# Mutating a nanobody against a plasmid pRiA4b Orf3-like protein

Target, a bacterial plasmid pRiA4b Orf3-like domain-containing protein: MKSYIIRIELEHSDPLVWRKVVMPAGATFNMLHDIVQQVSNFQSGYPSEGYHLFEFDLTEDGIRVTNDEEAYQEHQHFKKNKKMFAERLKNMEPKHKKYEEAYQERLSLVVRKPSSIKMDEFLEKHRELVYNYDFGDGWQFRIKLETIVDDYYFGFPTLLDGAETAPPEDVGGIPGFYEFLRIYRDKKHAEHKEIKDWADSQYFIEYDPDATNSQLKSRMYKKTEWDKIHHENYKVIEDKYRKN

Starting nanobody (VHH): QVQLQESGGGLVQAGGSLRLSCAASGSTSRIQYMGWYRQAPGKEREFVAGIASVGGTNYADSVKGRFTISRDNAKNTVYLQMNSLKPEDTAVYYCAVALKLLAFLMGGSPDVVDYWGQGTQVTVSS

The site combined target loops, including Y51, D134, D137 and D170 to G172, with helical residues, including G176, E179, F180, E194, I195 and W198. The nanobody met it through CDR1 (R30, Q32), CDR2 (V54) and CDR3 (K100, L101, L102, F104, L105). Numbering is sequential along each chain, not an antibody scheme.

All structures and binding outcomes here are predictions, with no experimental measurements behind them. Each design was built on the current lead, the best so far, and compared with it. Mutated residues always belong to the binder.

## Q32N

Q32 in CDR1 lay against target D170 and hydrogen-bonded to target W198. Q32N probably impaired binding. The model found no reliable pose. Asparagine keeps the amide but is one carbon shorter, so it may have fallen short of these partners.

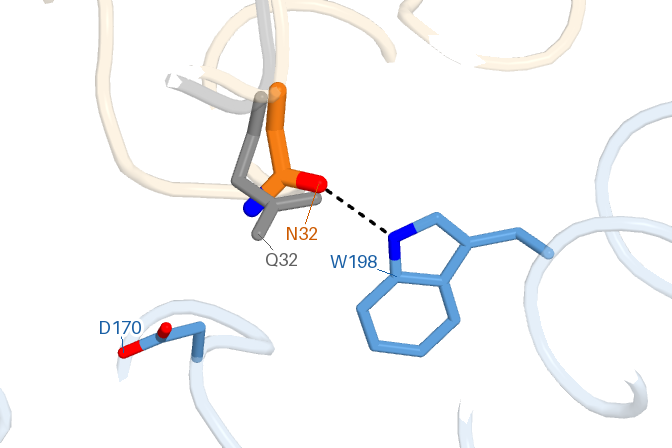
Q32N beside target D170 and W198, with the old side chain gray, the new one orange and target residues blue. In every panel, a dashed line is a polar contact in that particular model; the text counts only contacts that most of the models share.

## K100L

K100 in CDR3 formed salt bridges with target D134, D137 and D170 and rested against G172. For K100L, predicted binding was far lower, and the binder could not be placed with confidence. Leucine presumably left the clustered carboxylates without a positive partner.

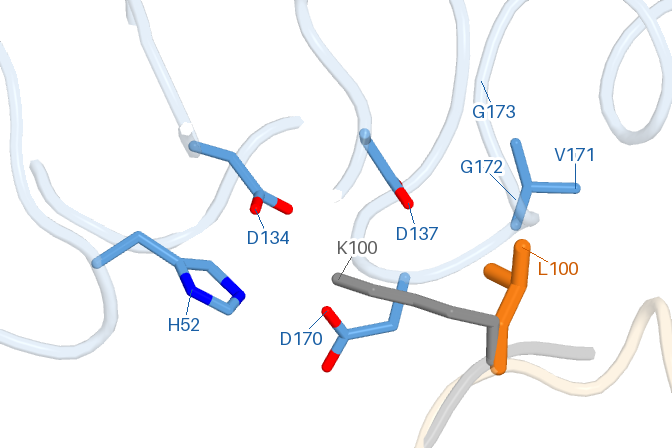
K100L, laid onto the earlier pose, near target D134, D137 and D170.

## P110I + V112D

Neither P110 nor V112, both in CDR3, had a lasting contact with the target. P110I + V112D was expected to improve binding, and this design became the current lead.

The new residues also made no lasting contact, but binder M106 now touched target E179. Replacing a proline frees the backbone, so the loop may have settled differently. The contacts did not reveal which mutation mattered.

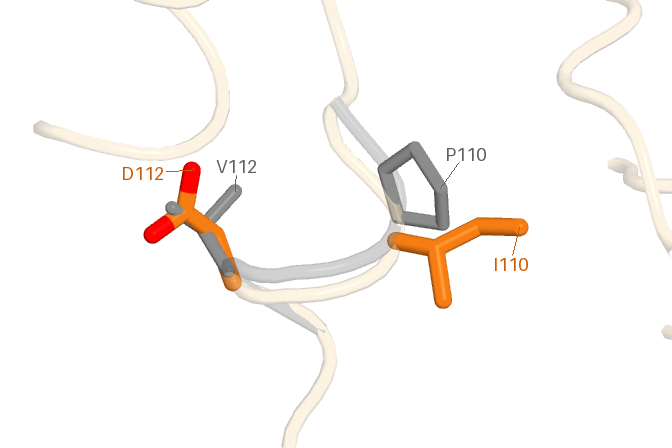
P110I + V112D, with no target residue close enough to be drawn.

## L102S

L102 in CDR3 made a backbone-to-backbone hydrogen bond with target V171 and covered G172 and G176. Computed against the current lead, L102S was strongly negative for binding, with no dependable pose. Serine can make the same backbone bond, so the likelier loss was leucine's nonpolar bulk, which suits the exposed backbone around glycines.

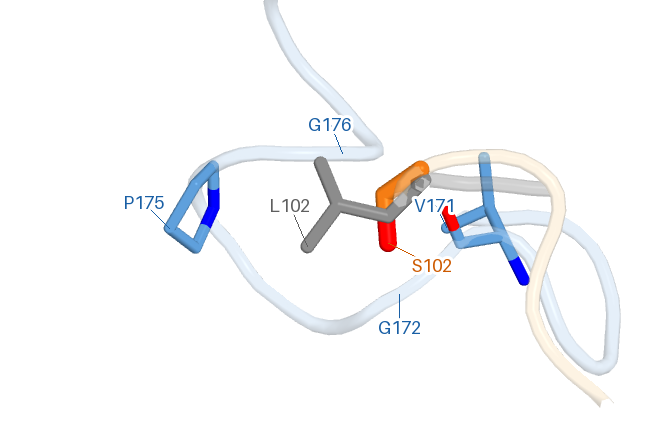
L102S, laid onto the earlier pose, near target V171, G172 and G176.

## G56E + K100D

G56 in CDR2 only grazed target E194, while K100 paired with the aspartate cluster. Scoring placed G56E + K100D far below the current lead in predicted binding.

No convincing complex emerged. Both mutations put negative charge near acidic target residues, making repulsion plausible. Losing the lysine could have been enough, as K100L suggested, so the effect of G56E remained unknown.

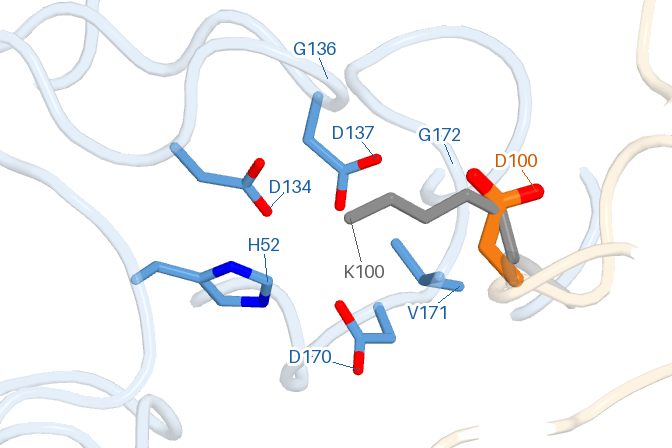
K100D, laid onto the earlier pose, near target D134, D137 and D170.

## G56R + F104H

G56 sat at the fringe of target E194, and F104 in CDR3 leaned on target I195. G56R + F104H probably impaired binding severely.

The pose became uncertain. Arginine might have complemented E194, but it could also have crowded a spot where glycine fitted. Histidine, being more polar than phenylalanine, may have suited I195 poorly. The two effects could not be separated.

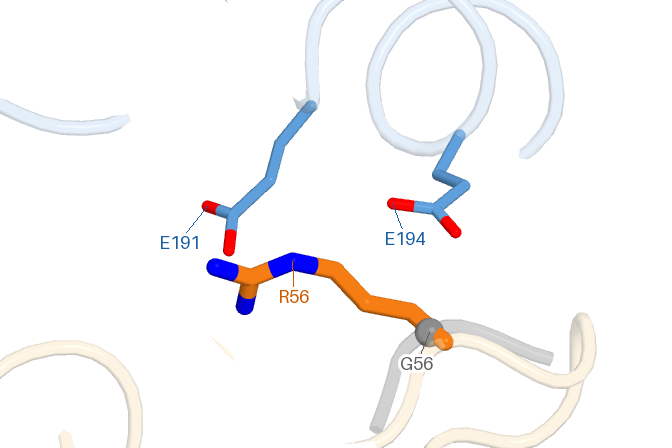
G56R, laid onto the earlier pose, near target E191 and E194.

## N58L + K100L

N58 in CDR2 had no consistent target contact, whereas K100 bridged target D134, D137 and D170. For N58L + K100L, modelled binding was far lower, again without a trustworthy pose. K100L alone had done the same in the starting design, so the missing charge was a sufficient explanation, and N58L offered no evident rescue.

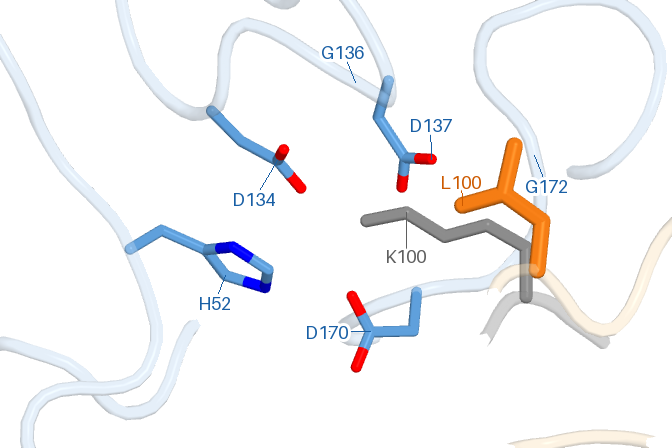
K100L near target D134, D137 and D170.

## V54I

V54 in CDR2 touched target E194 and W198. V54I was expected to leave binding as it was, and the lead kept valine. Isoleucine met the same residues, suggesting that the extra carbon was tolerated but found nothing new to grip.

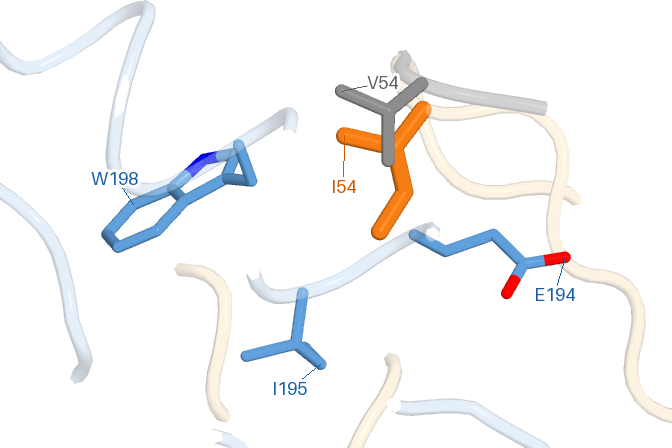
V54I beside target E194, I195 and W198.

## L105P

L105 in CDR3 nestled against target G176, E179 and F180. Computed against the current lead, L105P was strongly unfavorable for binding, and no pose was well supported. Proline lacks both leucine's reach and a backbone NH, so it may have lost the nonpolar contact and distorted the loop as well.

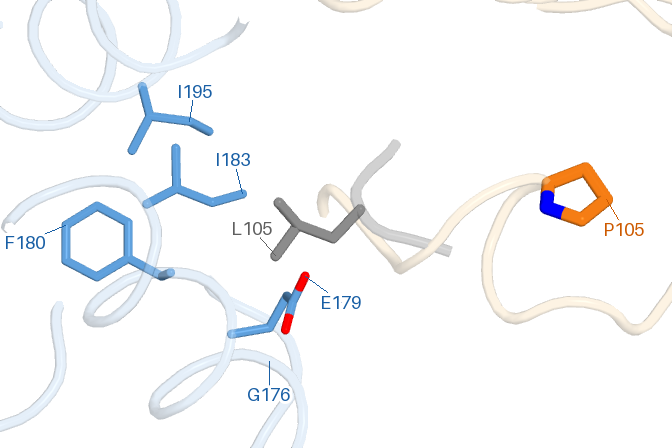
L105P, laid onto the earlier pose, near target G176, E179 and F180.

## L101P

L101 in CDR3 hydrogen-bonded through its backbone to that of target D170, while its side chain met V171, I195 and W198. Scoring put L101P far below the current lead in predicted binding.

The model could not settle on a placement. Proline cannot donate a backbone hydrogen bond and would fill this hydrophobic pocket poorly, and either defect could account for the result.

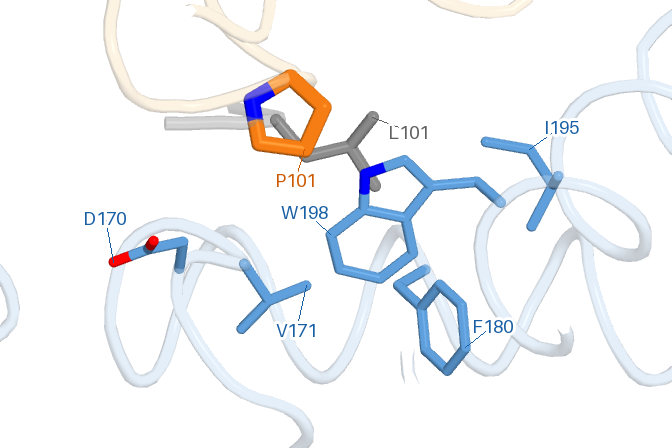
L101P, laid onto the earlier pose, near target D170, V171, I195 and W198.

## F104W

F104 rested on target I195. F104W probably made no difference to binding, and it was not carried forward. Tryptophan reached target E191 and E194 as well as I195, but binder L101 lost its own contact with I195. The larger ring seemed to redistribute the packing without a net gain.

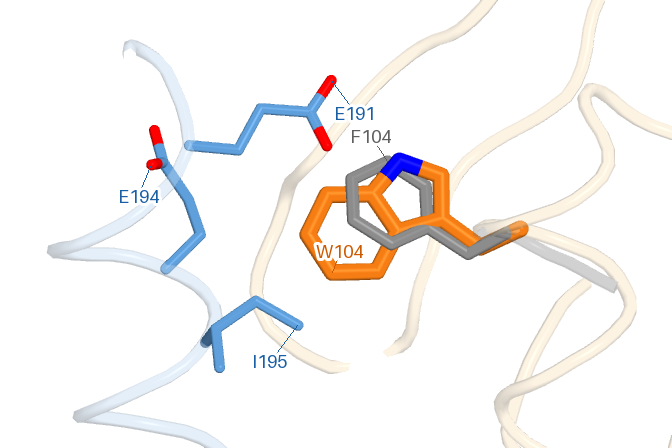
F104W beside target E191, E194 and I195.

## L105E

L105 occupied the patch formed by target G176, E179 and F180. For L105E, computed binding was far lower, with no credible pose. A carboxylate would be poorly accommodated against F180 and repelled by E179. Together with L105P, this suggested a need for a sizeable nonpolar side chain.

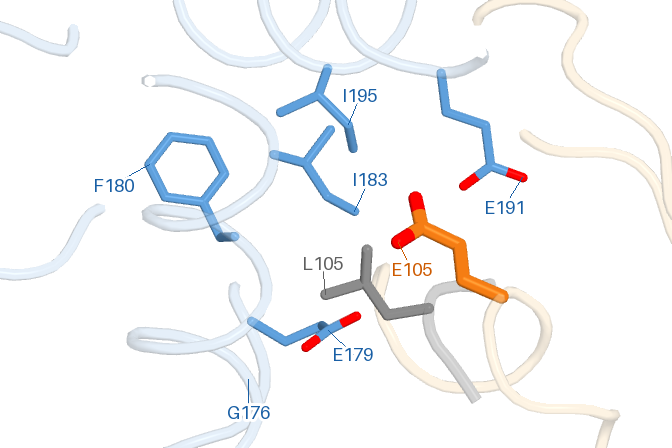
L105E, laid onto the earlier pose, near target G176, E179 and F180.

## M106R

M106 in CDR3 lay against target E179. M106R was expected to improve binding, and it joined P110I + V112D in the current lead.

Arginine held no persistent target contact, and binder L105 lost touch with target G176, so the contacts did not explain the gain. Longer-range attraction to the acidic surface was one possibility, but no salt bridge was seen.

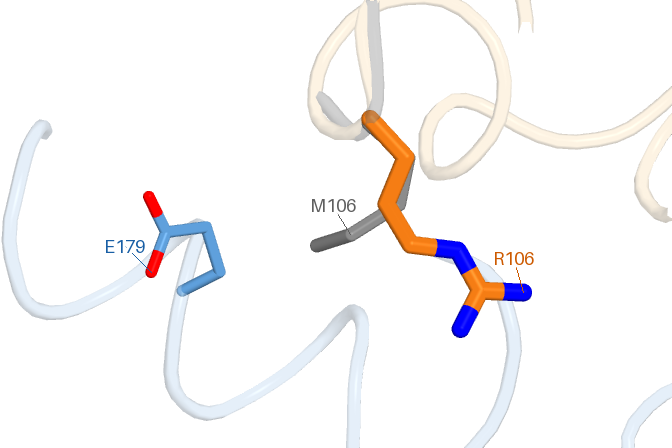
M106R near target E179.

## A52I

A52 in CDR2 made no sustained contact with the target. Computed against the current lead, A52I was positive for binding, and it was carried forward.

Isoleucine reached target E194 and W198, probably filling space that alanine had left empty. Elsewhere, binder R30 gained target H52 and binder L105 regained G176, while binder V54 lost E194 and binder L101 lost F180. A small shift of the whole interface may therefore have contributed.

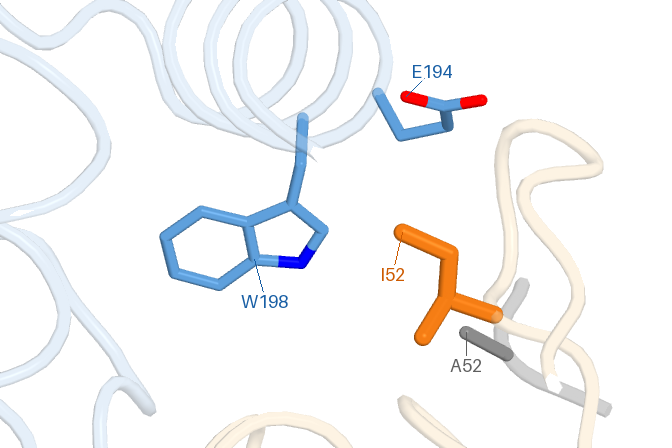
A52I beside target E194 and W198.

## K100H + L102T

K100 held the target's aspartate cluster, and L102 bonded to the backbone of target V171 and covered G172. Scoring placed K100H + L102T far below the current lead in predicted binding.

The binder adopted a different pose. H100 touched target E191, while T102 hydrogen-bonded to E191 and E194 and lay against I195. Histidine is shorter than lysine and mostly neutral, and threonine is smaller and more polar than leucine. Either could have dislodged the loop, and the new hydrogen bonds apparently did not compensate.

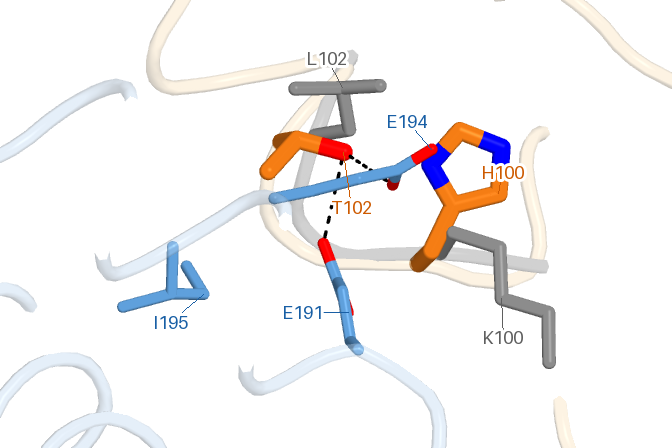
K100H + L102T near target E191, E194 and I195, with the old binder laid onto the new pose.

## Q32M + I52M

Q32 hydrogen-bonded to target D170 and W198, and I52 pressed against target E194 and W198. Q32M + I52M probably weakened binding.

M32 touched W198 without the hydrogen bonds, and M52 merely brushed E194. Binder L101 regained target F180, but binder R30 lost H52 and binder V54 lost D197. Flexible methionine seemed to replace neither the amide nor the branched side chain, although the cost could not be assigned to one mutation.

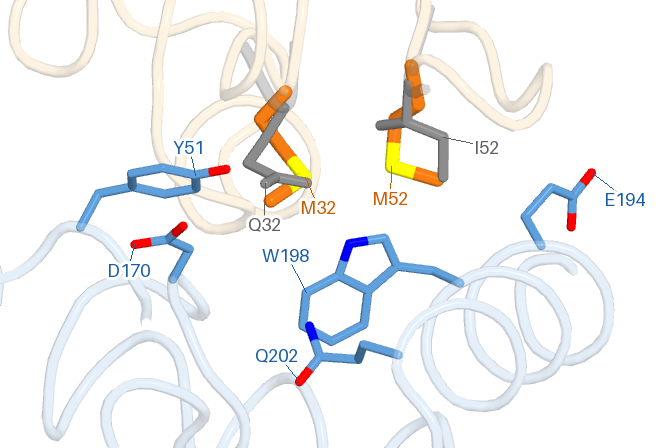
Q32M + I52M near target D170, E194 and W198.

## The final design

The best design overall carried A52I + M106R + P110I + V112D. Its predicted binding was far better than that of the starting nanobody, and its interface was modelled with confidence.

Final sequence: QVQLQESGGGLVQAGGSLRLSCAASGSTSRIQYMGWYRQAPGKEREFVAGIISVGGTNYADSVKGRFTISRDNAKNTVYLQMNSLKPEDTAVYYCAVALKLLAFLRGGSIDDVDYWGQGTQVTVSS

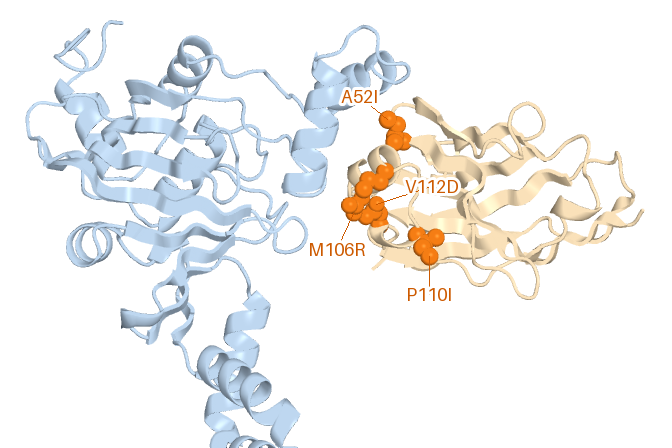
The final complex, with the target pale blue, the binder pale orange and side chains that differ from the start as orange spheres.

## What this target wants from a binder

The predictions favored an intact CDR3 core. That meant lysine at binder position 100 for target D134, D137 and D170, and leucines at 101, 102 and 105 to cover the surface around V171, G172, F180 and I195. Positions 101 and 102 also supplied backbone hydrogen bonds. At 104, phenylalanine and tryptophan served about equally.

Around target W198, the models favored glutamine at binder position 32 for its reach and hydrogen bonds, isoleucine at 52, and valine or isoleucine at 54. Arginine at 106 and the pair I110 and D112 were also favored, though without lasting target contacts of their own.

The predictions argued against removing the positive charge at 100, shortening the side chain at 32, placing a small polar residue at 102, introducing proline at 101 or 105, or putting an acid at 105.